A binder for this site on bacterial acyl carrier protein has two kinds of chemistry to satisfy at once. It must cover exposed phenylalanine and leucine side chains on a largely helical surface, while accommodating the serines, amides and charged groups around them, which are costly to remove from water without a partner.

The target sequence is: MSQDVLAKLIDVASQHFKVDRTTLTPETDFFKELGINSFQALSLLSEIEKKFSIEIPDYELQGVNTFNQLAEVISSRIG

The starting antibody Fv is: VH: QITLKESGPTLVKPTQTLTLTCTFSGFSLTTPFVVLSWIRQPPGKALEWLALIEFNPSWTNNPSLKSRLTVTKDTSKNQVVLTMTNMDPVDTATYYCARLVYALRYLYWGQGTLVTVSS VL: DIQMTQSPSSLSTSVGDRVTITCRASQGISDALAWYQQKPGKAPKLLIYEASSLESGVASRFSGSGSGTDFTFTISSLQPEDVATYFCQQGYTANATFGQGTKLEIK

All structures and effects on binding described here are computed estimates, untested by experiment. Binder residues are marked HC (heavy chain) or LC (light chain) and numbered sequentially along each chain; unmarked residues belong to the target. Each step is compared with the parent, the best design up to that point.

Step 1 applies HC R99I, and binding is predicted to weaken. HC Arg99, in CDR-H3, forms a salt bridge with the target's Asp58, whereas isoleucine finds no stable partner. HC Val101 comes to rest against Asp58, but a hydrocarbon is probably poor compensation for a carboxylate. The parent is kept.

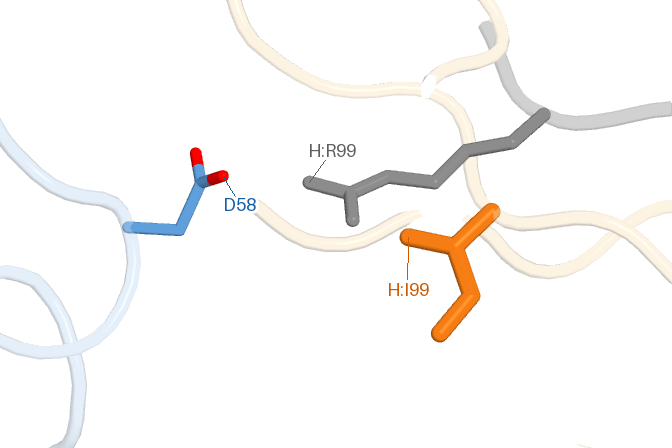
HC R99I near Asp58, with the old side chain gray, the new one orange and target residues blue. Only one of the repeated predictions is pictured each time, with dashes for its possible hydrogen bonds; the description keeps to bonds found in a majority of the models.

Step 2 combines HC A103G + L104E, and the modeled complex is likely far looser than the parent's. In the parent, the HC Ala103 backbone hydrogen-bonds to Ser46, and HC Leu104 lies against Phe39, Leu42 and Ser43. The variant cannot be placed reliably, so its contacts are unknown. A charge beside hydrophobic residues and a more flexible loop are both plausible costs, but they cannot be separated here. Both substitutions are dropped.

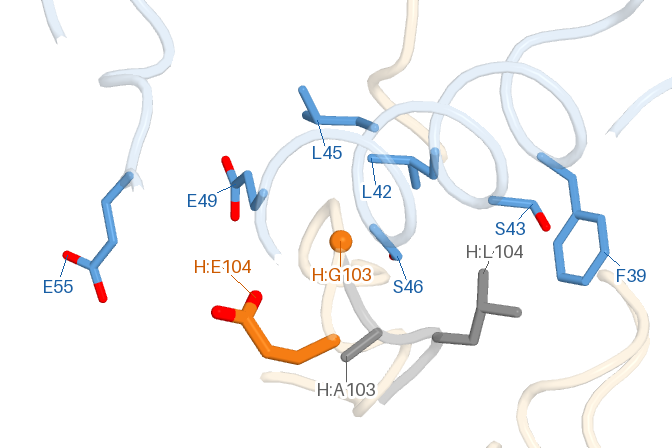
HC A103G + L104E laid onto the parent's pose, near Phe39, Leu42, Ser43 and Ser46.

In step 3, the model suggests that HC L100T + Y102R leaves binding about the same. HC Thr100 keeps the leucine's contact with Leu42 but loses Phe39. HC Arg102 gives up the tyrosine's hydrogen bond to Glu55, forming salt bridges with Glu49 and Asp58 and a hydrogen bond to the Ile56 backbone. Gains and losses may cancel. Here, as in any tie, the parent stays.

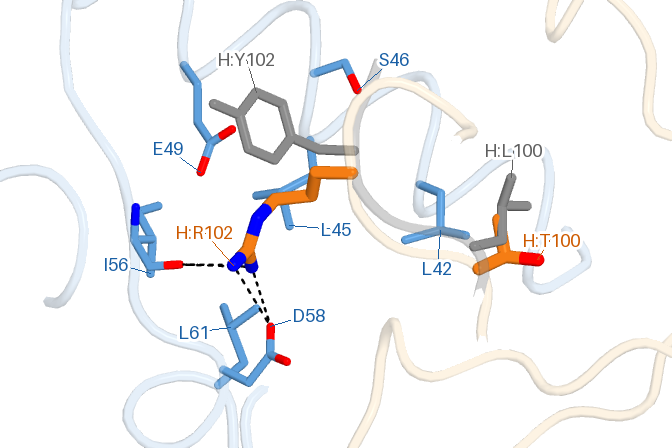
HC L100T + Y102R with Leu42, Leu45, Glu49, Ile56 and Asp58.

When HC L104Q is applied in step 4, predicted binding weakens. The glutamine leaves the leucine's place on Phe39, Leu42 and Ser43 and only grazes Ile56 and Asp58. This single substitution suggests that the patch prefers a nonpolar cover, and the leucine is retained.

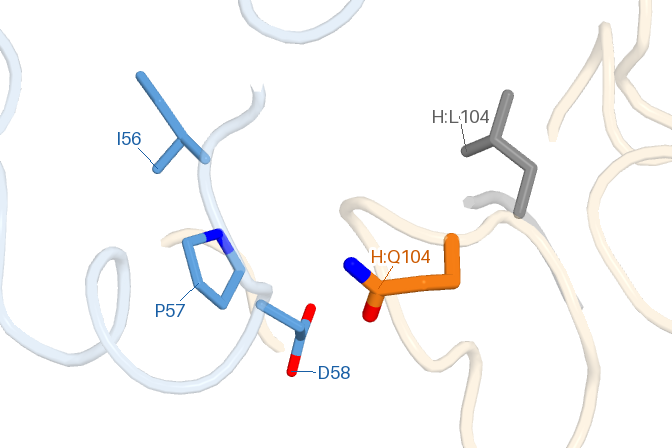
HC L104Q near Ile56, Pro57 and Asp58, with the parent laid onto the variant's pose.

With HC V35N, step 5, the computed complex is about as tight as the parent's. Asparagine preserves the valine's packing against Ser38 and Leu42 and adds a hydrogen bond to the Ser38 backbone. That bond may merely repay the cost of taking an amide out of water.

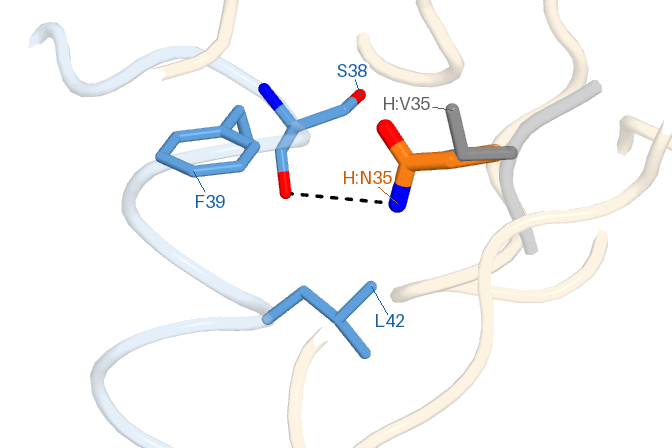
HC V35N beside Ser38, Phe39 and Leu42.

For step 6, modeling indicates that HC R99Y does not appreciably change binding. Tyrosine rests against Asp58 without the salt bridge, while HC Phe33 gains contacts with Ser38 and Val64, and HC Glu54 with Asn37. A positive charge therefore seems dispensable here. These compensating contacts may be why tyrosine is tolerated and isoleucine is not.

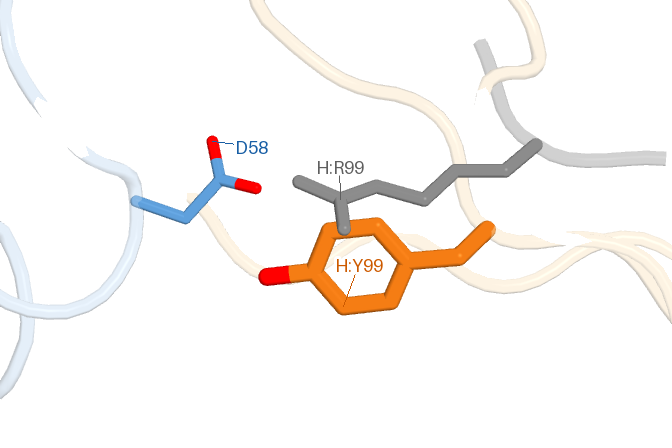
HC R99Y beside Asp58.

Step 7 applies HC Y102S + LC A94E, and binding is expected to strengthen greatly. HC Tyr102 lies on Ser46 and Glu49 and hydrogen-bonds to Glu55; the much smaller serine touches Leu45 and hydrogen-bonds to Glu49. In CDR-L3, LC Glu94 keeps the alanine's contact with Phe39 and adds a hydrogen bond to Asn37. Less bulk in CDR-H3 and a new polar link could each help, but neither substitution can be credited alone. The pair is carried forward as the new parent.

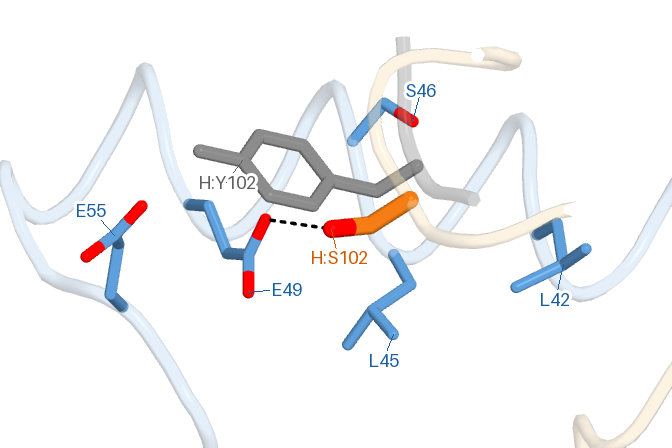
HC Y102S among Leu42, Leu45, Ser46, Glu49 and Glu55.

The complex bearing LC Y49R, step 8, is predicted to be about as tight as this new parent's. The framework tyrosine has no lasting contact with the target, whereas arginine reaches Glu55 to form a salt bridge. Ion pairs at the edge of an interface often yield little because water already solvates both charges, and that may apply here.

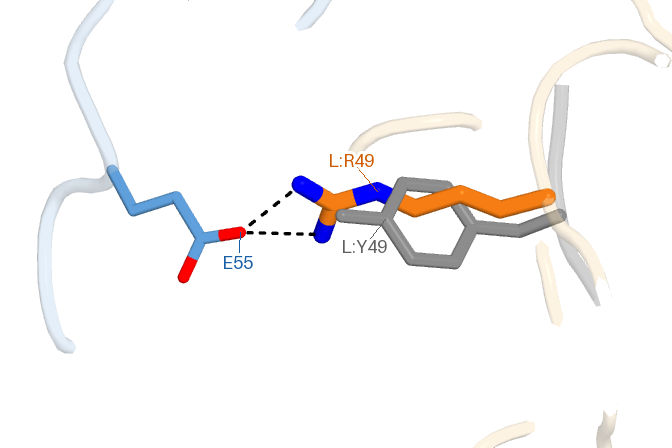
LC Y49R beside Glu55.

In step 9, the model suggests that HC N56V makes little difference to binding. In CDR-H2, HC Asn56 only brushes Phe31, while valine settles against both Phe31 and Asn37. HC Phe33 loses its own contact with Phe31, however, so the packing may simply be redistributed.

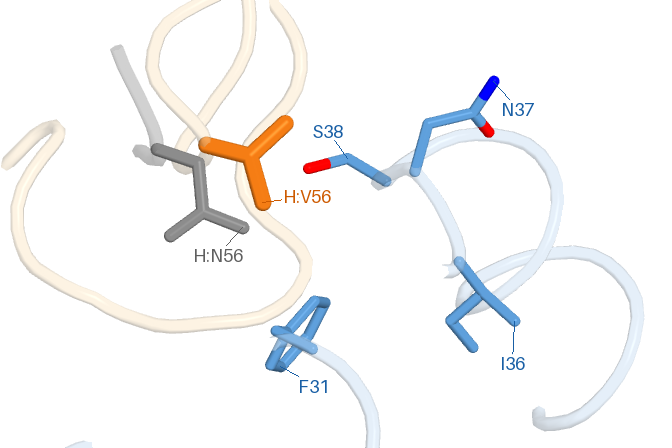
HC N56V with Phe31, Ile36, Asn37 and Ser38.

When step 10 introduces HC T31N, predicted binding strengthens. This CDR-H1 position still touches Gln62, and asparagine adds a hydrogen bond to the Asp58 backbone. The neighboring HC Pro32 also gains a backbone hydrogen bond to Ser38, although HC Phe33 loses Leu45. The amide reaches farther than threonine's hydroxyl and may anchor the loop better. HC Asn31 joins the parent.

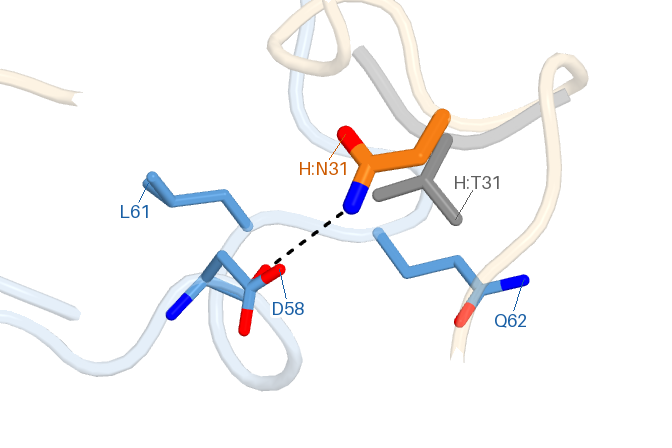
HC T31N with Asp58, Leu61 and Gln62.

With HC P32S in step 11, the modeled complex is likely no tighter or looser. Serine retains the proline's contact with Phe31 and its backbone hydrogen bond to Ser38, and adds a hydrogen bond to Asn65. As in step 5, an extra bond does not ensure a gain.

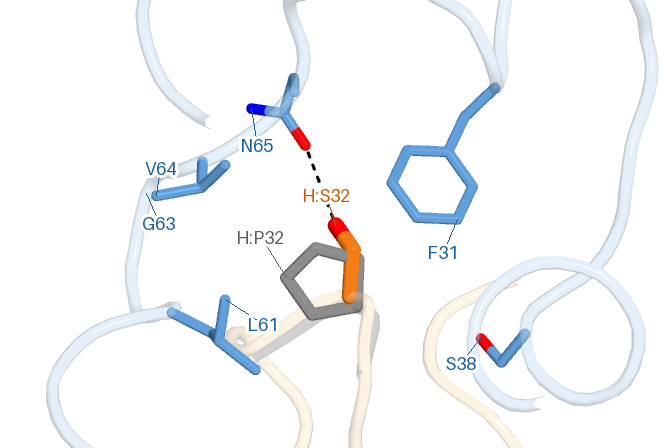
HC P32S near Phe31, Ser38 and Asn65.

Modeling of step 12, LC E94Y, suggests essentially unchanged binding. Tyrosine stays against Phe39 but lacks the glutamate's hydrogen bond to Asn37. Either that bond contributes little or the aromatic ring makes up for it, so the source of the gain in step 7 remains open. LC Glu94 stays.

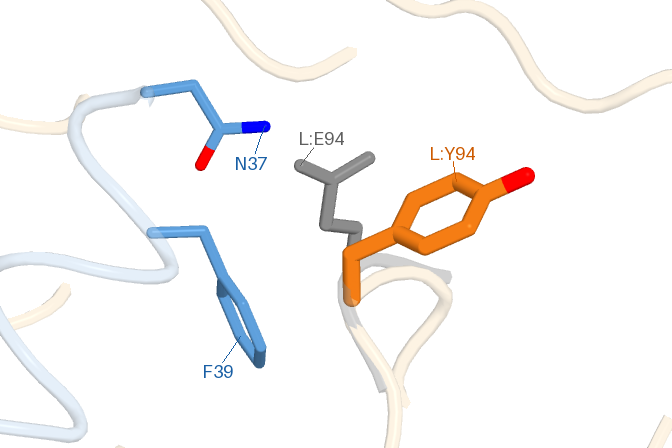
LC E94Y beside Asn37 and Phe39.

When LC D31W is applied in step 13, binding is expected to persist at about the same level. The CDR-L1 aspartate's salt bridge with Lys50 disappears, and tryptophan only skims Ser46 and Lys50. LC Glu50 also pairs with that lysine, which may cushion the loss.

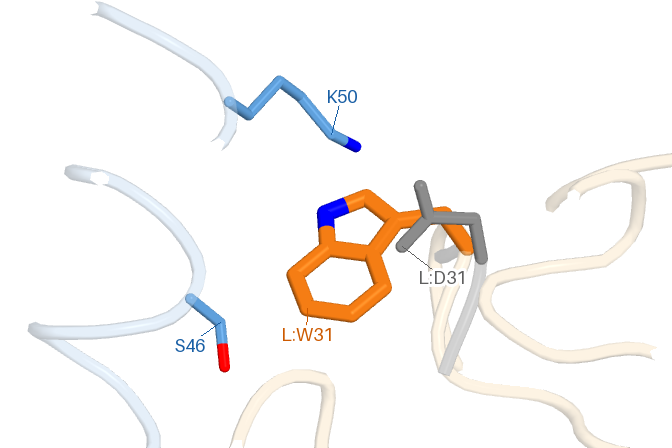
LC D31W near Ser46 and Lys50.

The complex bearing HC F27Q, step 14, is predicted to be looser than the parent's. HC Phe27 hardly meets Asp58, whereas glutamine lies against both Asp58 and Tyr59. HC Phe33 loses contact with Leu42, but it does so without penalty in step 12, so the contacts do not explain the result. The phenylalanine may support the shape of CDR-H1, and it is retained.

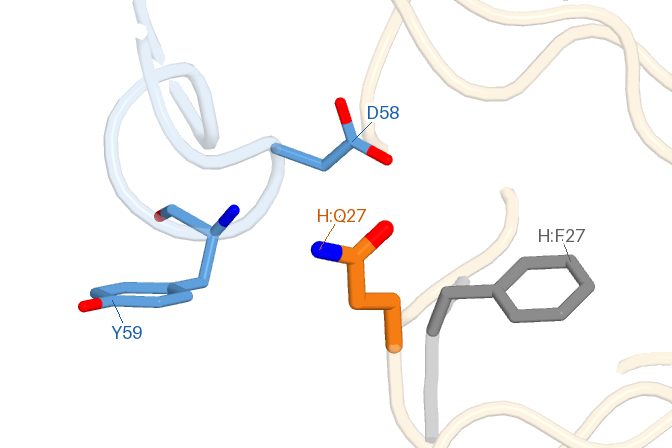
HC F27Q beside Asp58 and Tyr59.

In step 15, the modeled complex suggests that HC P32K tightens binding. Lysine keeps the Phe31 contact and the backbone hydrogen bond to Ser38, and adds a hydrogen bond to Asn65. Serine makes the same contacts without benefit, so they cannot by themselves account for the gain. Lysine's longer chain or its positive charge near an acidic protein might contribute. HC Lys32 is carried forward.

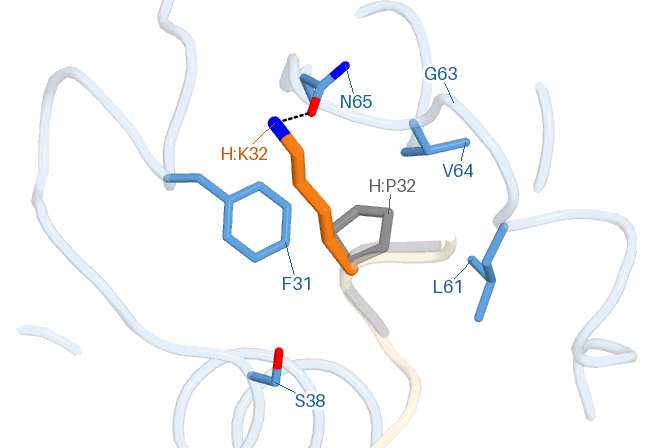
HC P32K near Phe31, Ser38 and Asn65.

When step 16 applies HC L104I, predicted binding stays about the same. Isoleucine loses the leucine's contact with Ser43 but still covers Phe39 and Leu42. Set beside the glutamine of step 4, this suggests that hydrophobic character matters more than exact branching. The parent is kept.

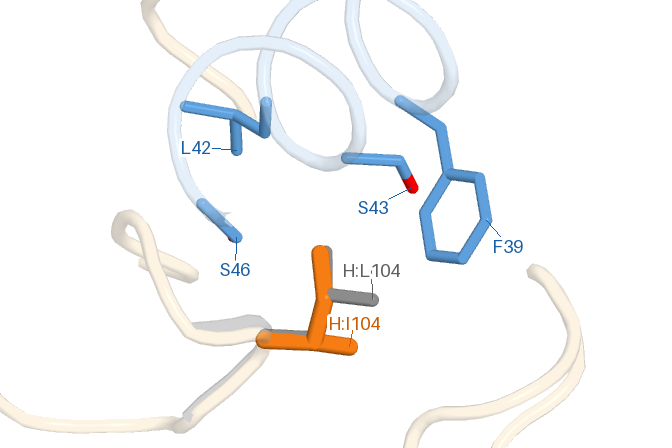
HC L104I with Phe39, Leu42, Ser43 and Ser46.

The best design of the series carries HC T31N + P32K + Y102S and LC A94E. Its interface is modeled with confidence, and it is predicted to bind far better than the starting Fv.

Its sequence is: VH: QITLKESGPTLVKPTQTLTLTCTFSGFSLTNKFVVLSWIRQPPGKALEWLALIEFNPSWTNNPSLKSRLTVTKDTSKNQVVLTMTNMDPVDTATYYCARLVSALRYLYWGQGTLVTVSS VL: DIQMTQSPSSLSTSVGDRVTITCRASQGISDALAWYQQKPGKAPKLLIYEASSLESGVASRFSGSGSGTDFTFTISSLQPEDVATYFCQQGYTENATFGQGTKLEIK

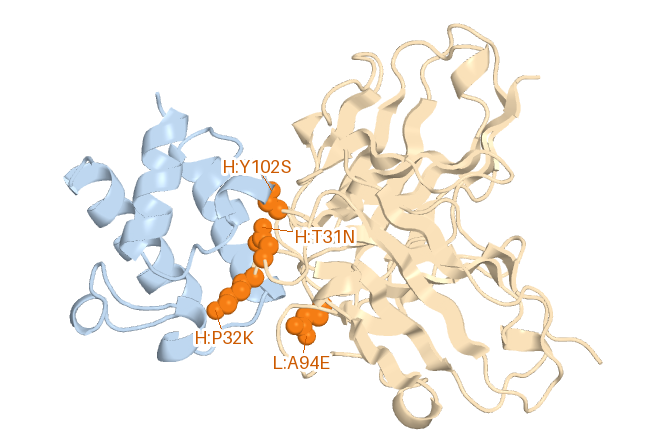
The final complex, with the target pale blue, the binder pale orange and side chains that differ from the start as orange spheres.

For this target, the predictions favor a hydrophobic center bordered by polar partners. HC Leu100 and HC Leu104 cover Phe39 and Leu42, while the ring of HC Phe33, which is never varied, lies among Phe30, Phe31, Ala41, Leu61 and Val64. HC position 104 is best served by leucine or isoleucine. Around this center, the models favor asparagine at HC 31 to reach the Asp58 backbone, lysine at HC 32 beside Asn65, and arginine or tyrosine at HC 99 against Asp58. Serine at HC 102, facing Glu49, is favored in combination with glutamate or tyrosine at LC 94, against Phe39.

The predictions argue against a polar side chain at HC 104, isoleucine at HC 99 and glutamine in place of HC Phe27. They also give little reason to add hydrogen bonds or peripheral salt bridges for their own sake, since several such additions leave computed binding where it was.